Side-chain replacements in a minibinder against a DUF3224 domain-containing protein

A tryptophan on one strand of the target, a bacterial DUF3224 domain-containing protein, marked the binding site. A 91-residue helical minibinder gathered aromatic side chains around it and extended across neighbouring strands to the flanking loops.

Target sequence: MKTRITVPFEITGWDQVPYAEQDEGPQLARAAVKKTFAGELSGTSTAELLLCSADDAHAGYIAQERVTGRLADREGTFVMQHGGIVDGEEQRPFGRIVPGSATGALAGLRGNVVFMHDAQGARLQLDYEFV

Starting binder sequence: MSEVAKRILELAKKFLEKKGDMNLFYEIQYALAINNKNWILGALEHLNKKIGDLSNPRIQELLERFGRNKDREVYMEIAYEIVEEIVELNR

Folding the sequences together gives this model.
Amino acid sequence: MKTRITVPFEITGWDQVPYAEQDEGPQLARAAVKKTFAGELSGTSTAELLLCSADDAHAGYIAQERVTGRLADREGTFVMQHGGIVDGEEQRPFGRIVPGSATGALAGLRGNVVFMHDAQGARLQLDYEFV
Amino acid sequence: MSEVAKRILELAKKFLEKKGDMNLFYEIQYALAINNKNWILGALEHLNKKIGDLSNPRIQELLERFGRNKDREVYMEIAYEIVEEIVELNR
């Protein structure tokens, strides 16, 4: 049985450093990012992001993020990988729970993730099931 | 990161550190770092809701202009103006 939820979150930490210096092209950065989720998924996460911003209209990021928390009355951890590409007006987010990554009562958790923003704030849309 | 994005971050950091709301600053920083127009608009709307003034006609006009303007150079300057207006409300 698949379930879709939308969960608000806050970003509670950001530590960014440049890497892989180059004479030409965009600078690359990595960031350690912390979040707090409050809703049907509750808990905290840490993420490692890799960032490439060529200019204001062209960018991409990828992230690997571990959540420690509670979902559907089950406690545990899981890992999701997500990212997005900006190409002018085109914005293509992607994301998925890494199969087999869930621990504790969350074992068997699978699904897709979309990180989004609306006027109410930052949101995680999670389509999930337990197998 | 563009020069306009850096100016937005500098202004937002000064203001939000003073207000004690680093989570909102990180939200803006995240939106600019991933360079996603919808995320930037959402972060500015959230900033206005939490610290600005939802009834302020100047800020509402600027948000509308940001949303409909397809020229990134132009709408990023508008984003800077939005942050400036919110900062001015809180002087």

All structures and binding effects described here, however plausible, were predicted rather than measured. Each candidate was made from and compared with the parent, the best design at that point. Residues belong to the binder unless assigned to the target.

(1) Aspartate was evaluated in place of Glu27, a helix 2 residue hydrogen-bonded to target His117. The candidate was predicted to bind about as strongly as the parent, which was retained. The shorter acid kept that bond, which may explain the tolerance.

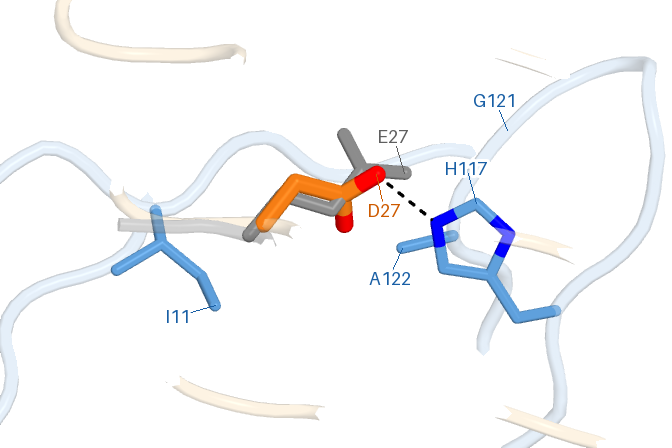
Aspartate (orange) in place of Glu27 (gray), with target Ile11, His117, Gly121 and Ala122 (blue). Only one of the repeated predictions is pictured each time, with dashes for its possible hydrogen bonds; some don't hold up in repeat predictions, and the text doesn't count them.

(2) Phenylalanine was assessed in place of Met1, which grazed target Ser53. The candidate underperformed the parent in predicted binding and was dropped. The ring only brushed target Gln16, and these marginal contacts did not explain the loss.

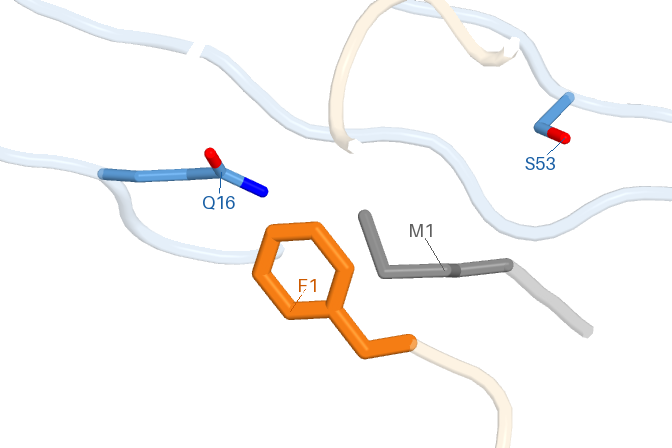
Phenylalanine in place of Met1, with target Gln16 and Ser53.

(3) Glutamine stood in place of Glu27, the partner of target His117, and alanine in place of Arg72, which made a salt bridge and hydrogen bond from helix 5 to target Asp56. With both, the modelled binder appeared to bind more tightly and became the parent. The old bonds disappeared, while Gln27 met target Gly121, Ala72 lay against target Asp56 and Ala57, and Met76 reached target Asp56. Closer packing against that loop may have helped, although neither replacement was isolated here.

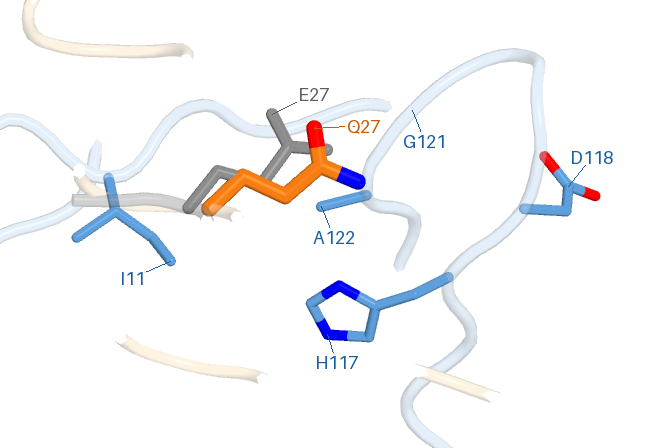
Glutamine in place of Glu27, with target Ile11, His117 and Gly121.

(4) Lysine was introduced in place of Ser2, which hydrogen-bonded to target Asp56, and phenylalanine in place of Gln29, which rested on target Trp14. Looser predicted binding followed, and the parent stayed. Lys2 formed a salt bridge with target Asp56 and Phe29 still met the tryptophan, but Asn35 and Met76 lost their packing against that aspartate. Disturbance there was a possible cause, attributable to neither replacement alone.

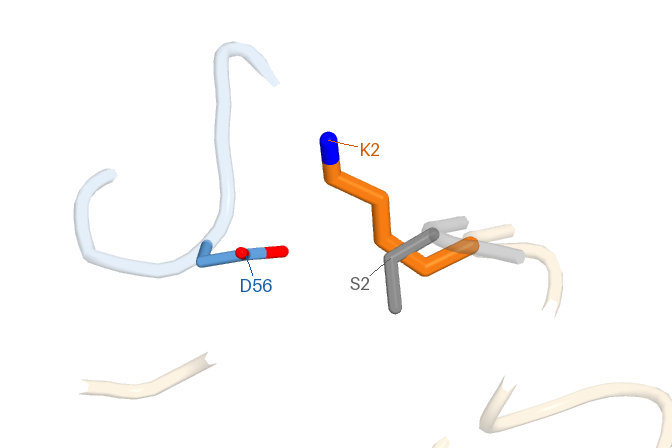
Lysine in place of Ser2, with target Asp56.

(5) Methionine went in place of Asn35, a loop residue that hydrogen-bonded to the backbone of target Asp55 and Asp56 and touched target Ala59. What this produced was tighter predicted binding, and the candidate became the parent. Met35 packed against target Asp56 and Ala59 without those bonds, suggesting that the patch suited a flexible nonpolar side chain. Lys70 also gained a salt bridge to target Glu89.

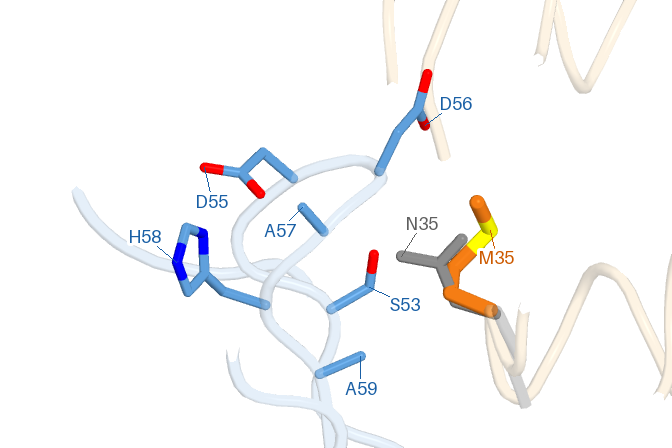
Methionine in place of Asn35, with target Asp55, Asp56 and Ala59.

(6) Serine was evaluated in place of Asn23, which lay against target Glu10 and Thr12 from helix 2. Computed binding was about as strong as before, and the parent stood. Ser23 retained only the glutamate contact, implying that the other contributed little.

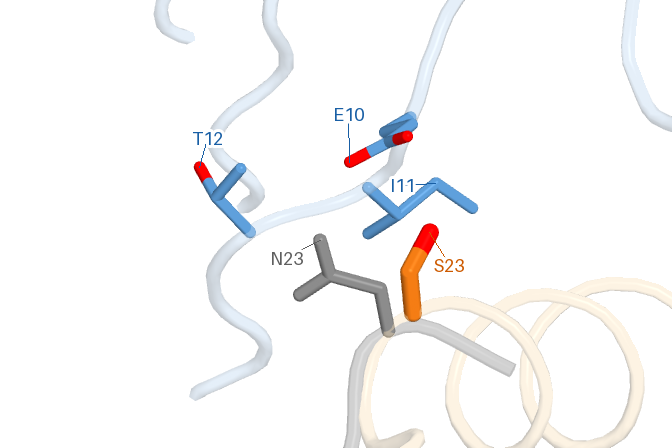
Serine in place of Asn23, with target Glu10, Ile11 and Thr12.

(7) Arginine was assessed in place of Lys49, a helix 3 residue hydrogen-bonded to target Gln120; the candidate was predicted to perform like the parent and was not adopted. Arg49 preserved the bond and added packing, so either long, basic donor seemed adequate.

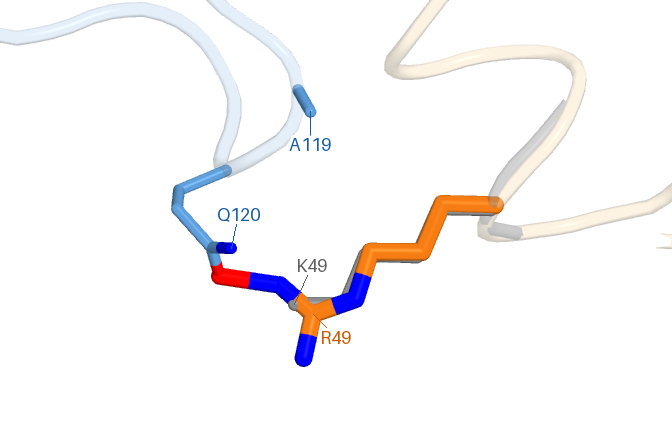
Arginine in place of Lys49, with target Ala119 and Gln120.

(8) Arginine stood in place of Met76, which touched target Asp56 from helix 5. With it, the modelled binder appeared to bind just as tightly, leaving the parent unchanged. Arg76 formed a salt bridge with that aspartate and a hydrogen bond to its backbone, but Ser2 lost its own bond there, perhaps cancelling the gain.

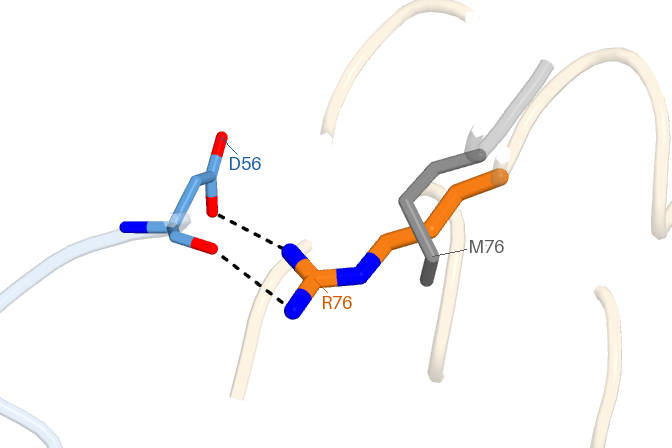
Arginine in place of Met76, with target Asp56.

(9) Alanine was introduced in place of Tyr26, whose ring extended from helix 2 across target Ile11, Thr12, Gly13 and Trp14. Far looser binding was predicted, and the candidate was set aside. Ala26 reached only target Ile11, probably leaving bare a strand surface that a broad ring covered well.

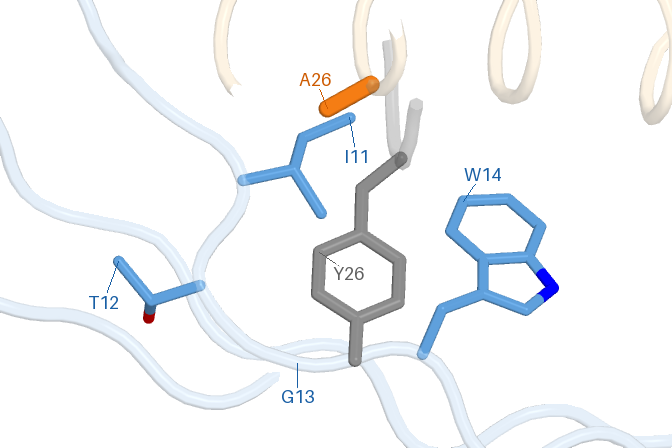
Alanine in place of Tyr26, with target Ile11 through Trp14.

(10) Glutamine went in place of Met35, which contacted target Asp56 and Ala59, and glutamate in place of Asn36, which contacted target Gln91. What the pair produced was much weaker predicted binding, and it was discarded. The binder could not be placed reliably on the target, so the new contacts and the role of each replacement remained unknown.

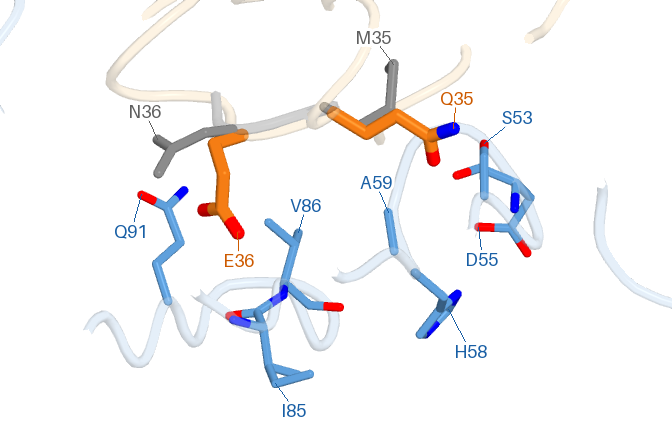
Glutamine and glutamate in place of Met35 and Asn36, overlaid on the parent's pose, with target Ala59, Val86 and Gln91.

(11) Asparagine was evaluated in place of His46, which leaned from helix 3 on target Ala119, Gln120 and Gly121, together with arginine in place of Met76, beside target Asp56. This candidate was predicted to bind far more weakly than the parent and was dropped. Asn46 held no stable contact, whereas Arg76 behaved as in candidate 8. Since that arginine alone had been neutral, losing the histidine's packing was the likely cause.

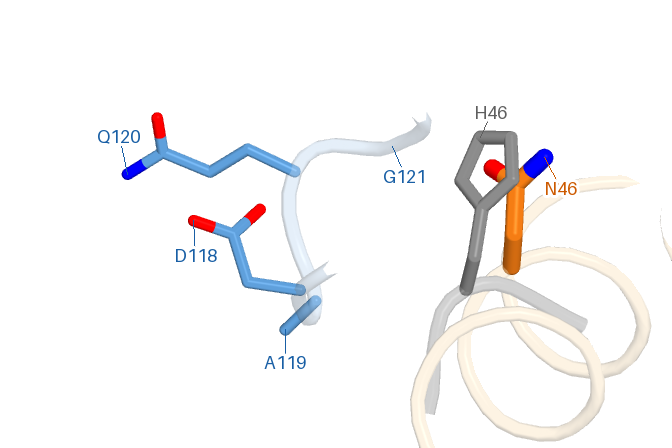
Asparagine in place of His46, with target Asp118 through Gly121.

(12) Histidine was assessed in place of Gly42, where helix 3 skimmed target His117, Asp118 and Ala119. The candidate greatly underperformed the parent in computed binding and was not kept. His42 pressed against those residues, but Glu45 and His46 lost contact with target Ala119, and His46 with target Gln120. The added bulk may have propped the helix away from the loop.

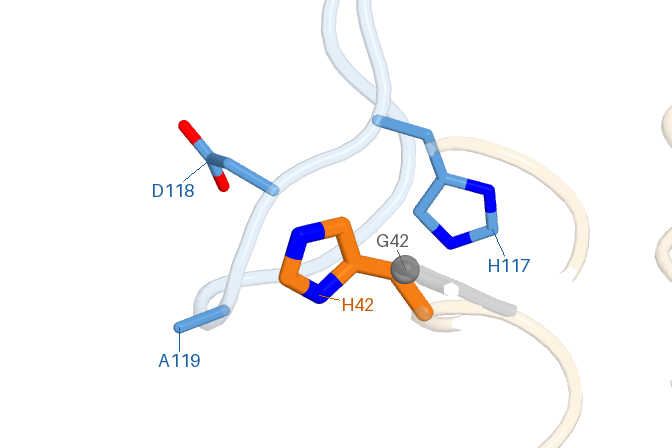
Histidine in place of Gly42, with target His117, Asp118 and Ala119.

(13) Tryptophan stood in place of Glu45, a helix 3 residue resting on target Ala119. With it, the modelled binder appeared to bind far less tightly, so the parent remained. Trp45 touched the same alanine, and the contacts offered no explanation.

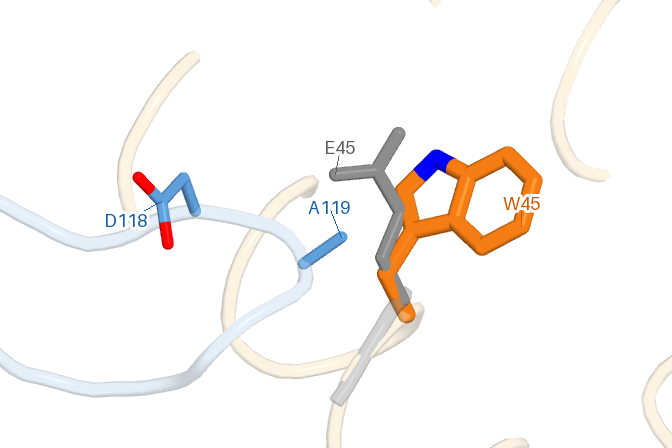
Tryptophan in place of Glu45, with target Asp118 and Ala119.

(14) Tyrosine was introduced in place of Met1, which had no persistent contact, and tryptophan in place of Tyr30, which sat on helix 2 against target Ile11, Trp14, Leu49 and His117. Much looser predicted binding followed, and neither was kept. Tyr1 hydrogen-bonded to target Gln16 and, through backbone, to target Gln27. Trp30 gained target Phe9, Lys35 and Phe115 but lost target Leu49. The larger ring may have fitted poorly, although an aromatic residue at position 1 had already been unfavourable alone.

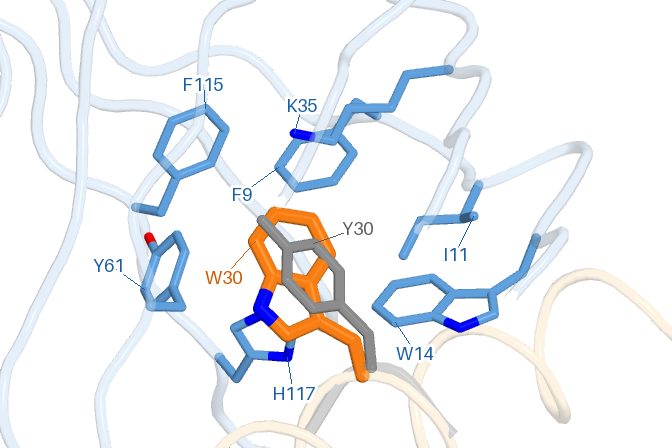
Tryptophan in place of Tyr30, with target Ile11, Trp14, Phe115 and His117.

(15) Histidine went in place of Lys37, which lightly touched target Gln91 from helix 3. What it produced was weaker computed binding, and the parent was retained. His37 made a backbone hydrogen bond to that glutamine, but Asn38 lost its bond there and Lys70 its salt bridge to target Glu89. These losses possibly outweighed new bonds from helix 2.

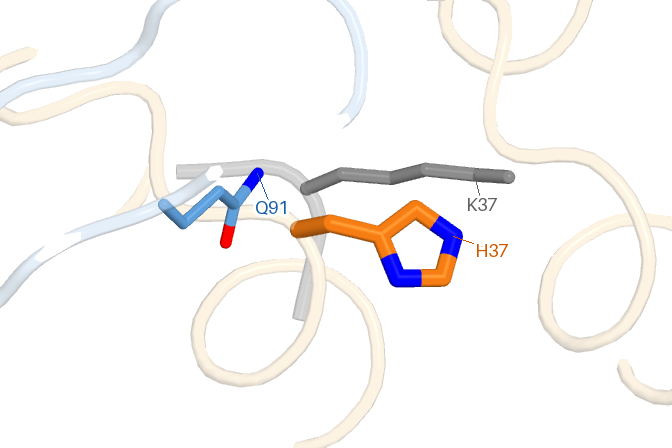
Histidine in place of Lys37, with target Gln91.

(16) Leucine was evaluated in place of Asn36, the loop residue against target Gln91. The candidate was predicted to bind much more weakly and was set aside. Leu36 kept the contact, but the binder shifted, and Tyr26, Asn38 and Lys70 each lost an interaction. The small polar asparagine may have helped to seat the binder.

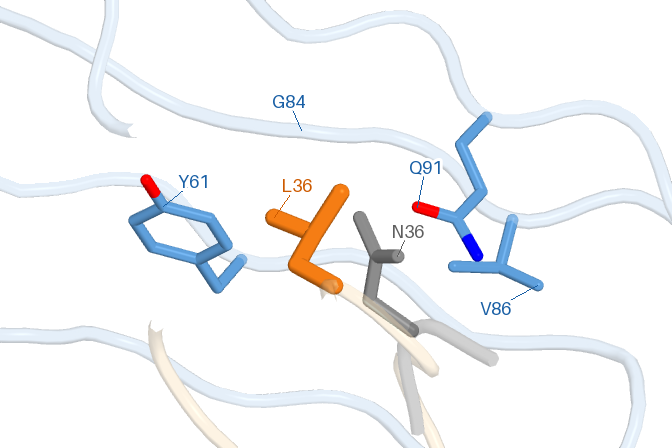
Leucine in place of Asn36, with target Tyr61, Val86 and Gln91.

(17) Glutamate was assessed in place of Gln27, which only skirted target Ile11, His117, Asp118, Gly121 and Ala122. The candidate outperformed the parent in predicted binding and succeeded it. Glu27 made similarly faint contacts, which did not explain the gain. This return to the starting residue suggested that candidate 3 had owed its advantage to Ala72.

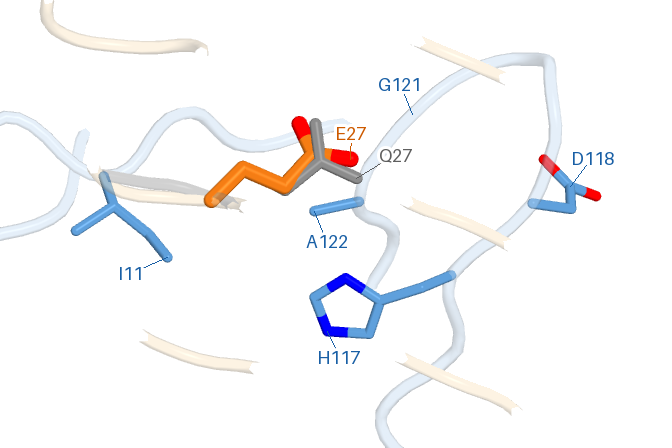
Glutamate in place of Gln27, with target Ile11, His117 and Gly121.

Candidate 17 was the best overall, with a confidently modelled interface and far better predicted binding than the start. Its net replacements were methionine in place of Asn35 and alanine in place of Arg72.

Final binder sequence: MSEVAKRILELAKKFLEKKGDMNLFYEIQYALAIMNKNWILGALEHLNKKIGDLSNPRIQELLERFGRNKDAEVYMEIAYEIVEEIVELNR

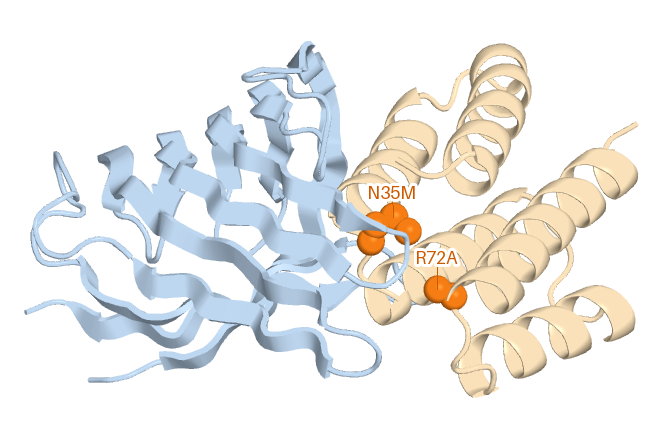
The final complex, with the target pale blue, the binder pale orange and side chains differing from the start as orange spheres.

Overall, the predictions favoured aromatic cover for the target's strands: Tyr26 and Tyr30 over target Ile11 and Trp14, and Trp39, which was never varied, against target Phe115 and His117. Near target Asp56 they favoured nonpolar packing by methionine at 35 and, probably, a small residue at 72, whereas candidates with added salt bridges there gained nothing. The target loop around Ala119 was best served by histidine at 46 with glycine at 42, and target Gln91 by retaining Asn36 and Lys37. Position 27 did better with an acid than an amide, while 23, 49 and 76 tolerated the alternatives tried. The predictions argued against trimming Tyr26 or His46, adding bulk at 42 or 45, placing leucine at 36, or putting an aromatic ring at position 1.